Scientist: The target is ribosomal RNA small subunit methyltransferase H from Pseudomonadota.

Target sequence: MHKPVLLDEAIKFIPKKNKLNIIDATYGGGGYSKKILKLKNLNQLIAIDRDPEVNYFAKLNNYKKFKFIEGNFSQIDKIIKSYQLKKKLLGFDAIIFDLGISSNQLNDSRRGFSFDIEGPLDMRMNQKLGISAYDLVNTFNEKEIANIIFKYGEERFAKKIAKEIVNYRKKSLIKTTYELASIIKSKINKLSKKNPATKTFQALRIFVNNELNDFKEALTKSEKLLLPGGRIIVVSFHSLEDRLVKDFFNHKSGKRWRSSRHFPEYADTGSSTLKLITKKVIRPDEKELSTNPRSRSAKLRVAEKLGKLNEN

Starting minibinder sequence: MKVFTKEEVKKYFREYEALKDLEDKLFFLKELFILKKEEFGEEVTARKFFREFREGSNIISEE

Colleague: The structures and binding effects here are computed rather than measured, so they may be mistaken.

Scientist: The first round changes A to E at position 46, in the binder's third helix. What happens?

Colleague: The predicted effect is strongly negative. The binder's A46 rests against the target's D135, and with glutamate there the binder cannot be placed reliably. A longer, negatively charged side chain probably both crowds and repels that aspartate. The starting design remains the running best.

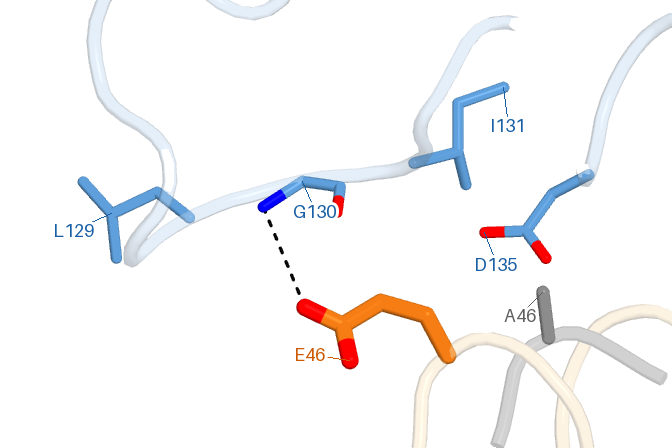
A to E at binder position 46, with the old side chain gray, the new one orange, and target residues L129, G130, I131 and D135 blue. The close-ups each come from a single predicted structure, whose polar contacts are dashed; only those that persist from model to model count as bonds in the text.

Scientist: What about F to L at position 33, in the second helix?

Colleague: That variant is inferior by the score, so F33 stays. The binder's ring lies against the target's G130 and I131, while the leucine version has no dependable placement. Glycine leaves the backbone accessible, and a flat ring may cover it better than a smaller, branched side chain.

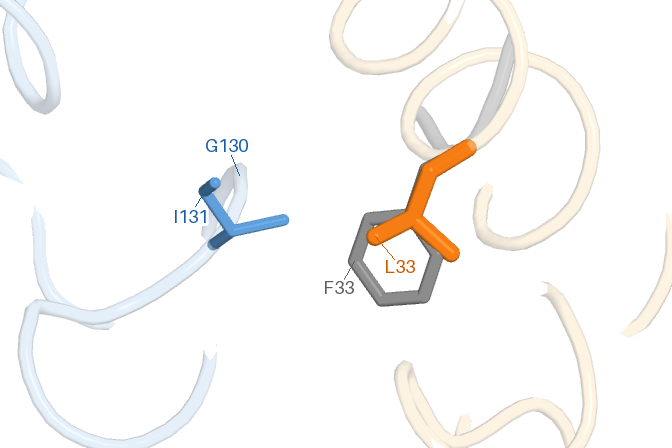
F to L at binder position 33, beside target residues G130 and I131.

Scientist: Next come two changes in the third helix, R to Y at position 47 and R to L at position 54. How do they fare?

Colleague: Together they have a negative predicted effect, and neither is kept. The binder's R47 only grazes the target's T139 and L173, but R54 forms a salt bridge with the target's E144. The variant's binding geometry is uncertain. Losing that charge pair is a plausible cause, though the two changes cannot be separated.

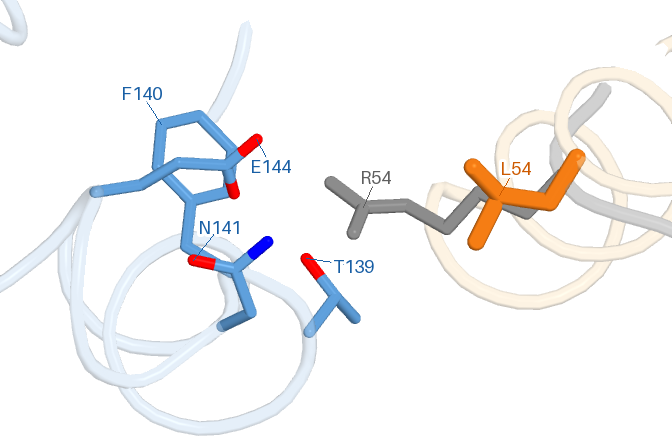
R to L at binder position 54, overlaid on the earlier design's pose, with target residues T139, F140, N141 and E144.

Scientist: And E to P at position 23, in the second helix?

Colleague: The predicted effect is about neutral. The binder's E23 leans on the target's K151 and forms a salt bridge with it. Proline gives up the charge but touches the target's N147, K151 and Y152, so broader packing may offset the lost bridge. The running best keeps E23.

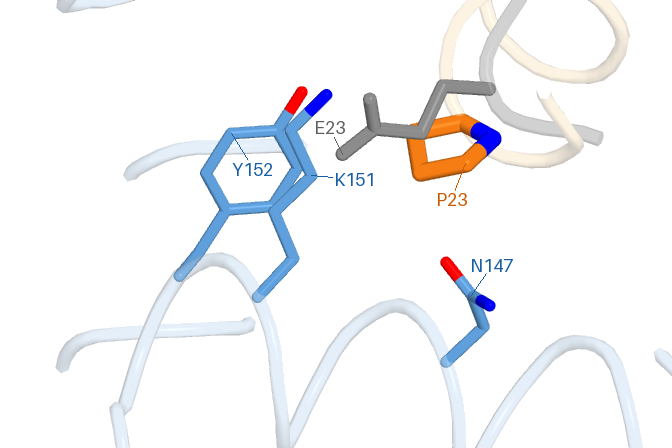
E to P at binder position 23, near target residues N147, K151 and Y152.

Scientist: Suppose E to K at position 23 comes with L to I at position 26, in the same helix.

Colleague: By the score, that pair is far inferior and is dropped. The binder's L26 sits among the target's F140, E144, I148 and F207, a largely hydrophobic patch, and the variant has no trustworthy docked arrangement. Lysine could repel the target's K151, which glutamate attracts, and isoleucine branches nearer the backbone, which could spoil the fit. Either or both may be responsible.

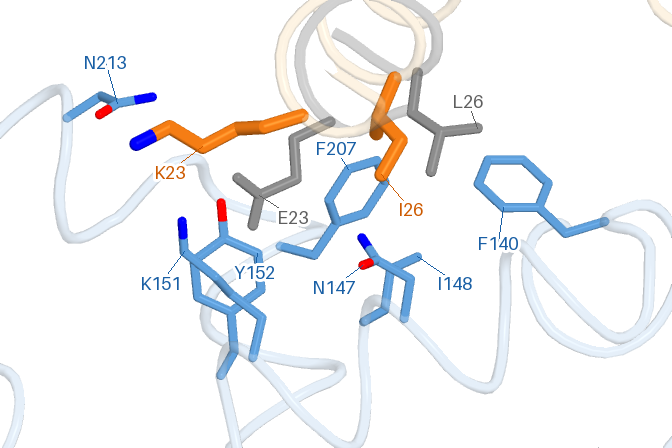
E to K at binder position 23 and L to I at position 26, overlaid on the earlier pose, with target residues including F140, I148, K151 and F207.

Scientist: What does L to K at position 26 do alone?

Colleague: It has a large negative predicted effect, so leucine stays. No clear binding mode emerges with lysine. The likely problem is the cost of burying a charge where leucine meets the target's nonpolar F140, I148 and F207.

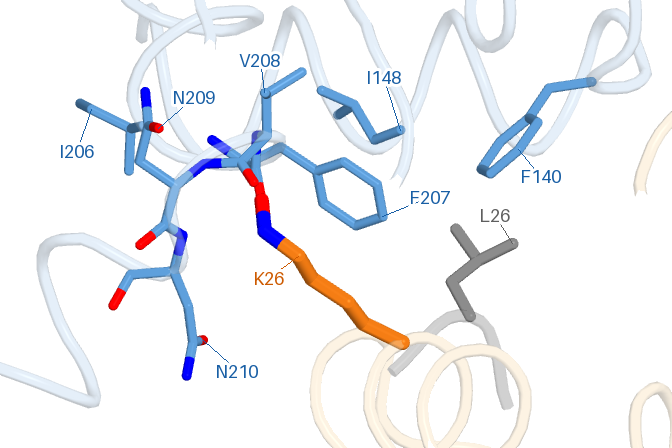
L to K at binder position 26, with target residues including F140, I148 and F207.

Scientist: How does E to D at position 23 compare with the running best?

Colleague: They are roughly level by the score. The shorter aspartate keeps the salt bridge to the target's K151 and adds packing and a hydrogen bond with Y152. Meanwhile, the binder's K30 loses its hydrogen bond to the backbone of the target's V208. Gain and loss may cancel, and the change is not adopted.

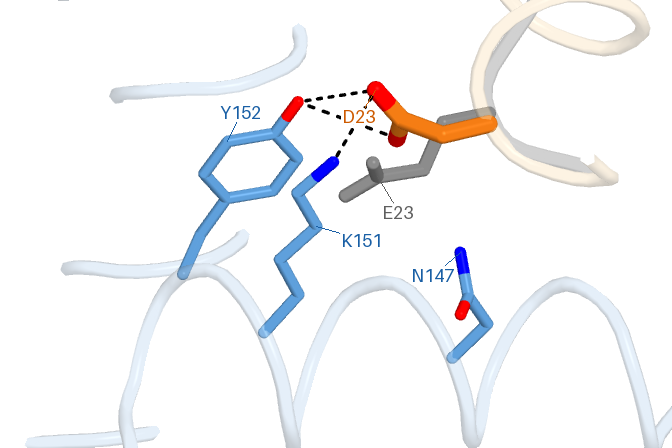
E to D at binder position 23, beside target residues N147, K151 and Y152.

Scientist: What about L to V at position 26?

Colleague: Here the predicted effect is negative, and the starting design still stands. The valine variant cannot be positioned with confidence. Valine is hydrophobic but shorter, so it may fail to fill the space leucine occupies by the target's F140, I148 and F207. It also favors helices less.

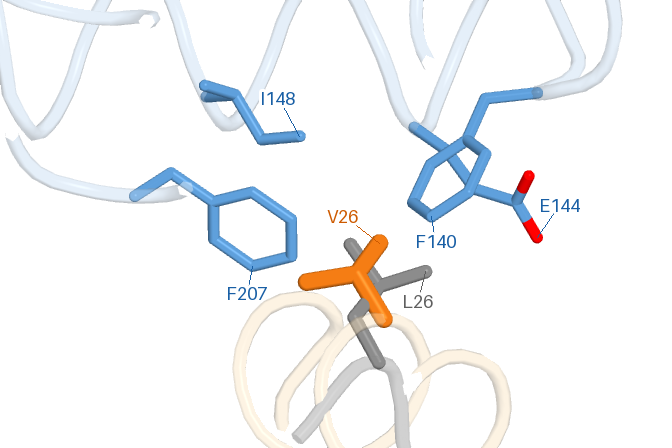
L to V at binder position 26, among target residues F140, E144, I148 and F207.

Scientist: This round pairs K to N at position 30 with K to R at position 37, both in the second helix. What is the result?

Colleague: The pair is superior by the score and becomes the running best. The binder's K30 touches the target's I131 and F207 and hydrogen bonds to the backbone of F207 and V208. N30 stays against I131 and bonds to that residue's backbone instead, a job suited to a short, neutral amide. Elsewhere, the binder's E23 gains a hydrogen bond to the target's N147, and the binder's F27 gains contact with the target's Y152. Neither side chain at position 37 engages the target consistently, but without separate variants neither change can take the credit.

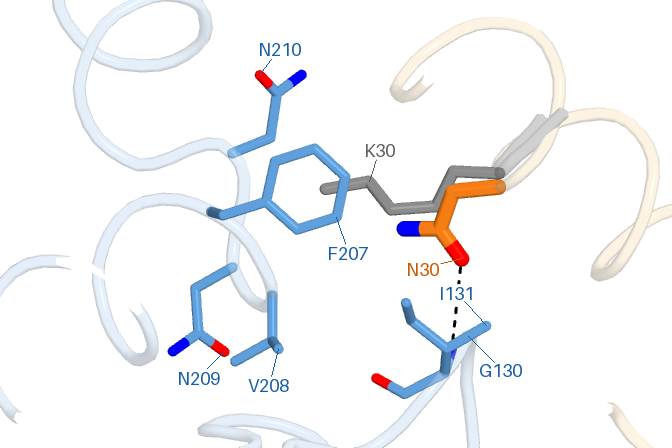
K to N at binder position 30, with target residues including I131, F207 and V208.

Scientist: On that design, what follows from L to W at position 26 plus F to Y at position 50, in the third helix?

Colleague: A sharply negative predicted effect, so both are discarded. The binder's L26 and F50 both touch the target's F140, and the variant's placement is unresolved. Tryptophan may be too bulky, or tyrosine's hydroxyl may be unwelcome beside that nonpolar ring.

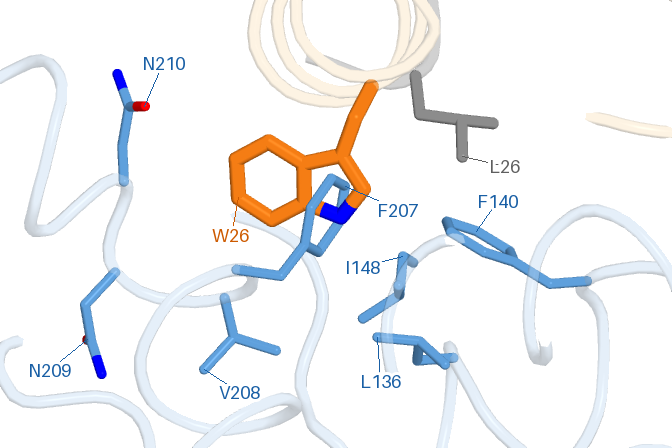
L to W at binder position 26, overlaid on the earlier pose, with target residues including F140, I148 and F207.

Scientist: And F to N at position 27, in the second helix?

Colleague: It is far inferior by the score and is not carried forward. In the running best, the binder's F27 lies against the target's Y152, F207 and N210. With asparagine, no convincing complex is predicted, which suggests that this design relies on the ring's packing.

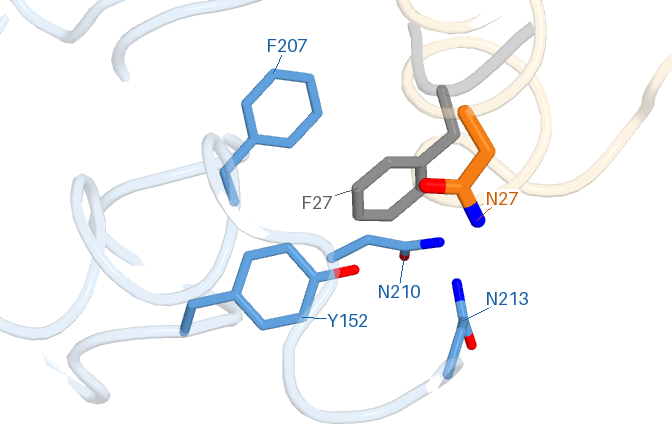
F to N at binder position 27, overlaid on the earlier pose, with target residues Y152, F207, N210 and N213.

Scientist: How does A to E at position 46 fare with N30 and R37 present?

Colleague: Again the predicted effect is strongly negative. Alanine's contact with the target's D135 gives way to an uncertain arrangement, consistent with the same crowding or repulsion. Alanine is retained.

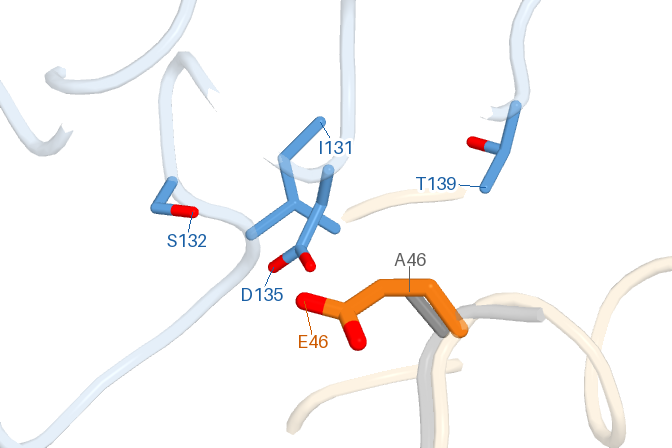
A to E at binder position 46, overlaid on the earlier pose, with target residues I131, S132, D135 and T139.

Scientist: What about A to N at position 46?

Colleague: That too is far inferior by the score, and the running best is unchanged. Asparagine is neutral, yet it also leaves the binder without a reliable fit. Charge alone therefore seems insufficient as an explanation, and limited room beside the target's D135 would account for both replacements.

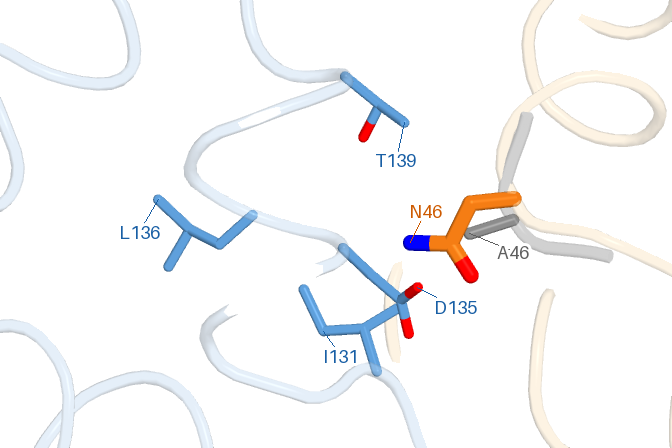
A to N at binder position 46, overlaid on the earlier pose, with target residues I131, D135, L136 and T139.

Scientist: Next are L to Q at position 22 and E to Q at position 23, in the second helix. What do they do?

Colleague: Their combined predicted effect is heavily negative, so neither stays. The binder's L22 rests on the target's E144 and N147, while E23 hydrogen bonds to N147, touches Y152 and pairs with K151. The variant's contacts cannot be trusted. It loses both a nonpolar side chain and a charge, and either could matter.

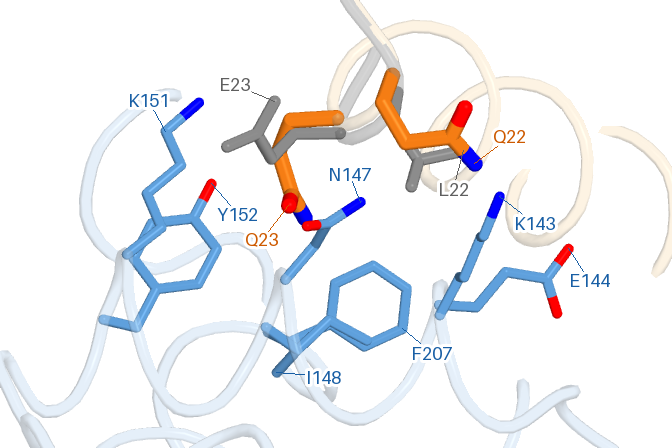
L to Q at binder position 22 and E to Q at position 23, with target residues including E144, N147, K151 and Y152.

Scientist: What does E to P at position 23 do on the current running best?

Colleague: This time the predicted effect is positive, and P23 is carried forward. Glutamate's salt bridge and hydrogen bond go, and proline nestles against the target's N147, K151 and Y152. The binder's D21, in the adjoining loop, now forms a salt bridge with K151. That replacement may explain why a previously neutral change helps here. Proline is also generally tolerated near the start of a helix.

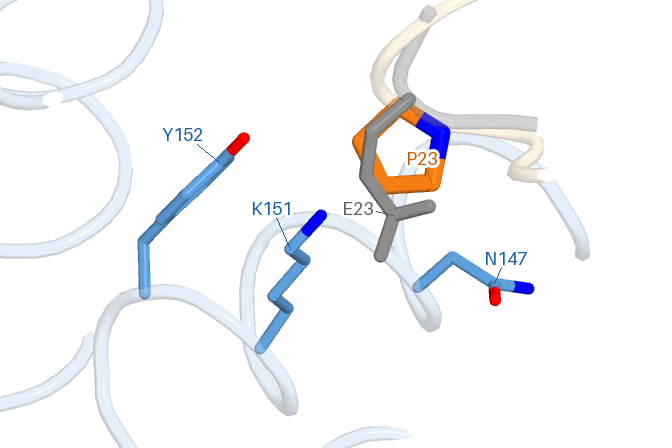
E to P at binder position 23, with target residues N147, K151 and Y152.

Scientist: With P23 in place, what about F to N at position 27?

Colleague: Now it is superior by the score and joins the running best. The binder's F27 touches the target's Y152, F207 and N210, whereas N27 touches only F207, so the contacts do not explain the gain. The only sequence difference from the earlier attempt is proline at position 23, so the preference at position 27 appears to depend on this neighbor one helical turn away.

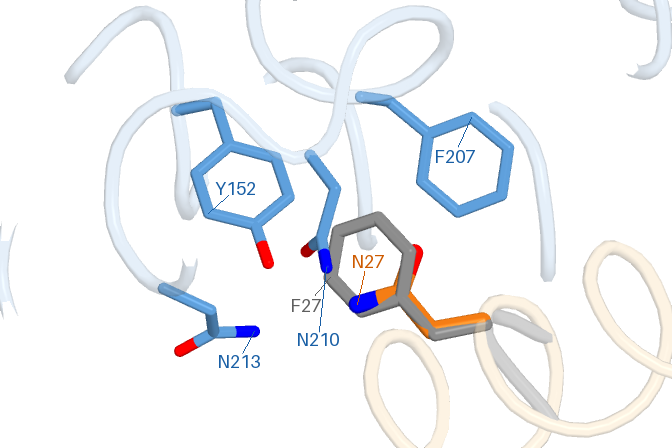
F to N at binder position 27, beside target residues Y152, F207, N210 and N213.

Scientist: And L to V at position 22 together with L to M at position 26?

Colleague: The predicted effect is positive, and both are kept. The binder's V22 still meets the target's E144 and N147 but no longer K143. The binder's M26 keeps the target's F140, E144 and F207 but gives up I148, which the binder's P23 now touches. Flexible, unbranched methionine may adapt well to this hydrophobic patch, though its contribution cannot be separated from valine's.

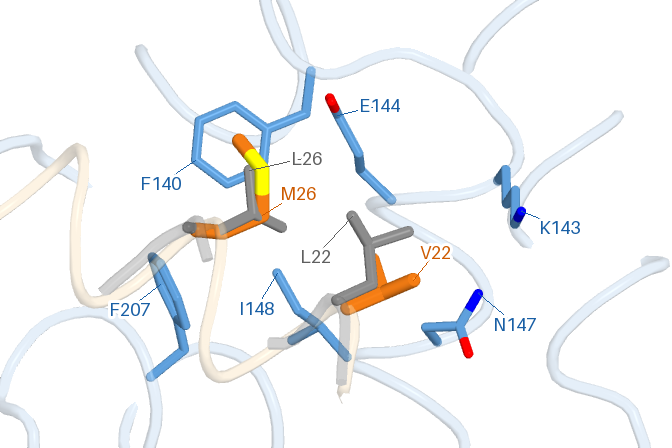
L to V at binder position 22 and L to M at position 26, with target residues including F140, E144, N147, I148 and F207.

Scientist: Which design is best overall?

Colleague: That last one, which is far superior to the start by the score and has a confidently predicted interface. It carries V22, P23, M26, N27, N30 and R37.

Final sequence: MKVFTKEEVKKYFREYEALKDVPDKMNFLNELFILKREEFGEEVTARKFFREFREGSNIISEE

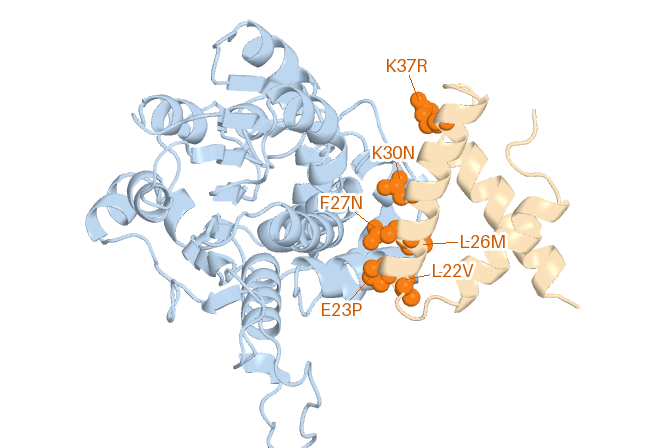
The whole final complex, with the target pale blue, the binder pale orange and side chains that differ from the start as orange spheres.

Scientist: So what does this target want from a binder?

Colleague: The predictions favor a hydrophobic center, with leucine or methionine at binder position 26 against the target's F140 and F207, and the binder's F50 against I131 and F140. Nearby, they favor a ring at position 33, which with the binder's I34 covers the target's L129 to I131 loop. The binder's N30 bonds to that loop's backbone, and small alanine suits position 46.

Around the center, the favored design pairs the binder's R54 with the target's E144, and the binder's D21 and D24 with the target's K151. Compact V22 and P23 fit against the target helix bearing those charges. Position 27 depends on context, preferring phenylalanine alongside E23 and asparagine alongside P23.

The predictions argue against glutamate or asparagine at position 46, lysine or valine at 26, and leucine at 33. They also disfavor the paired changes that remove R54, enlarge positions 26 and 50, combine K23 with I26, or put glutamine at both 22 and 23, although the blame within each pair is unresolved.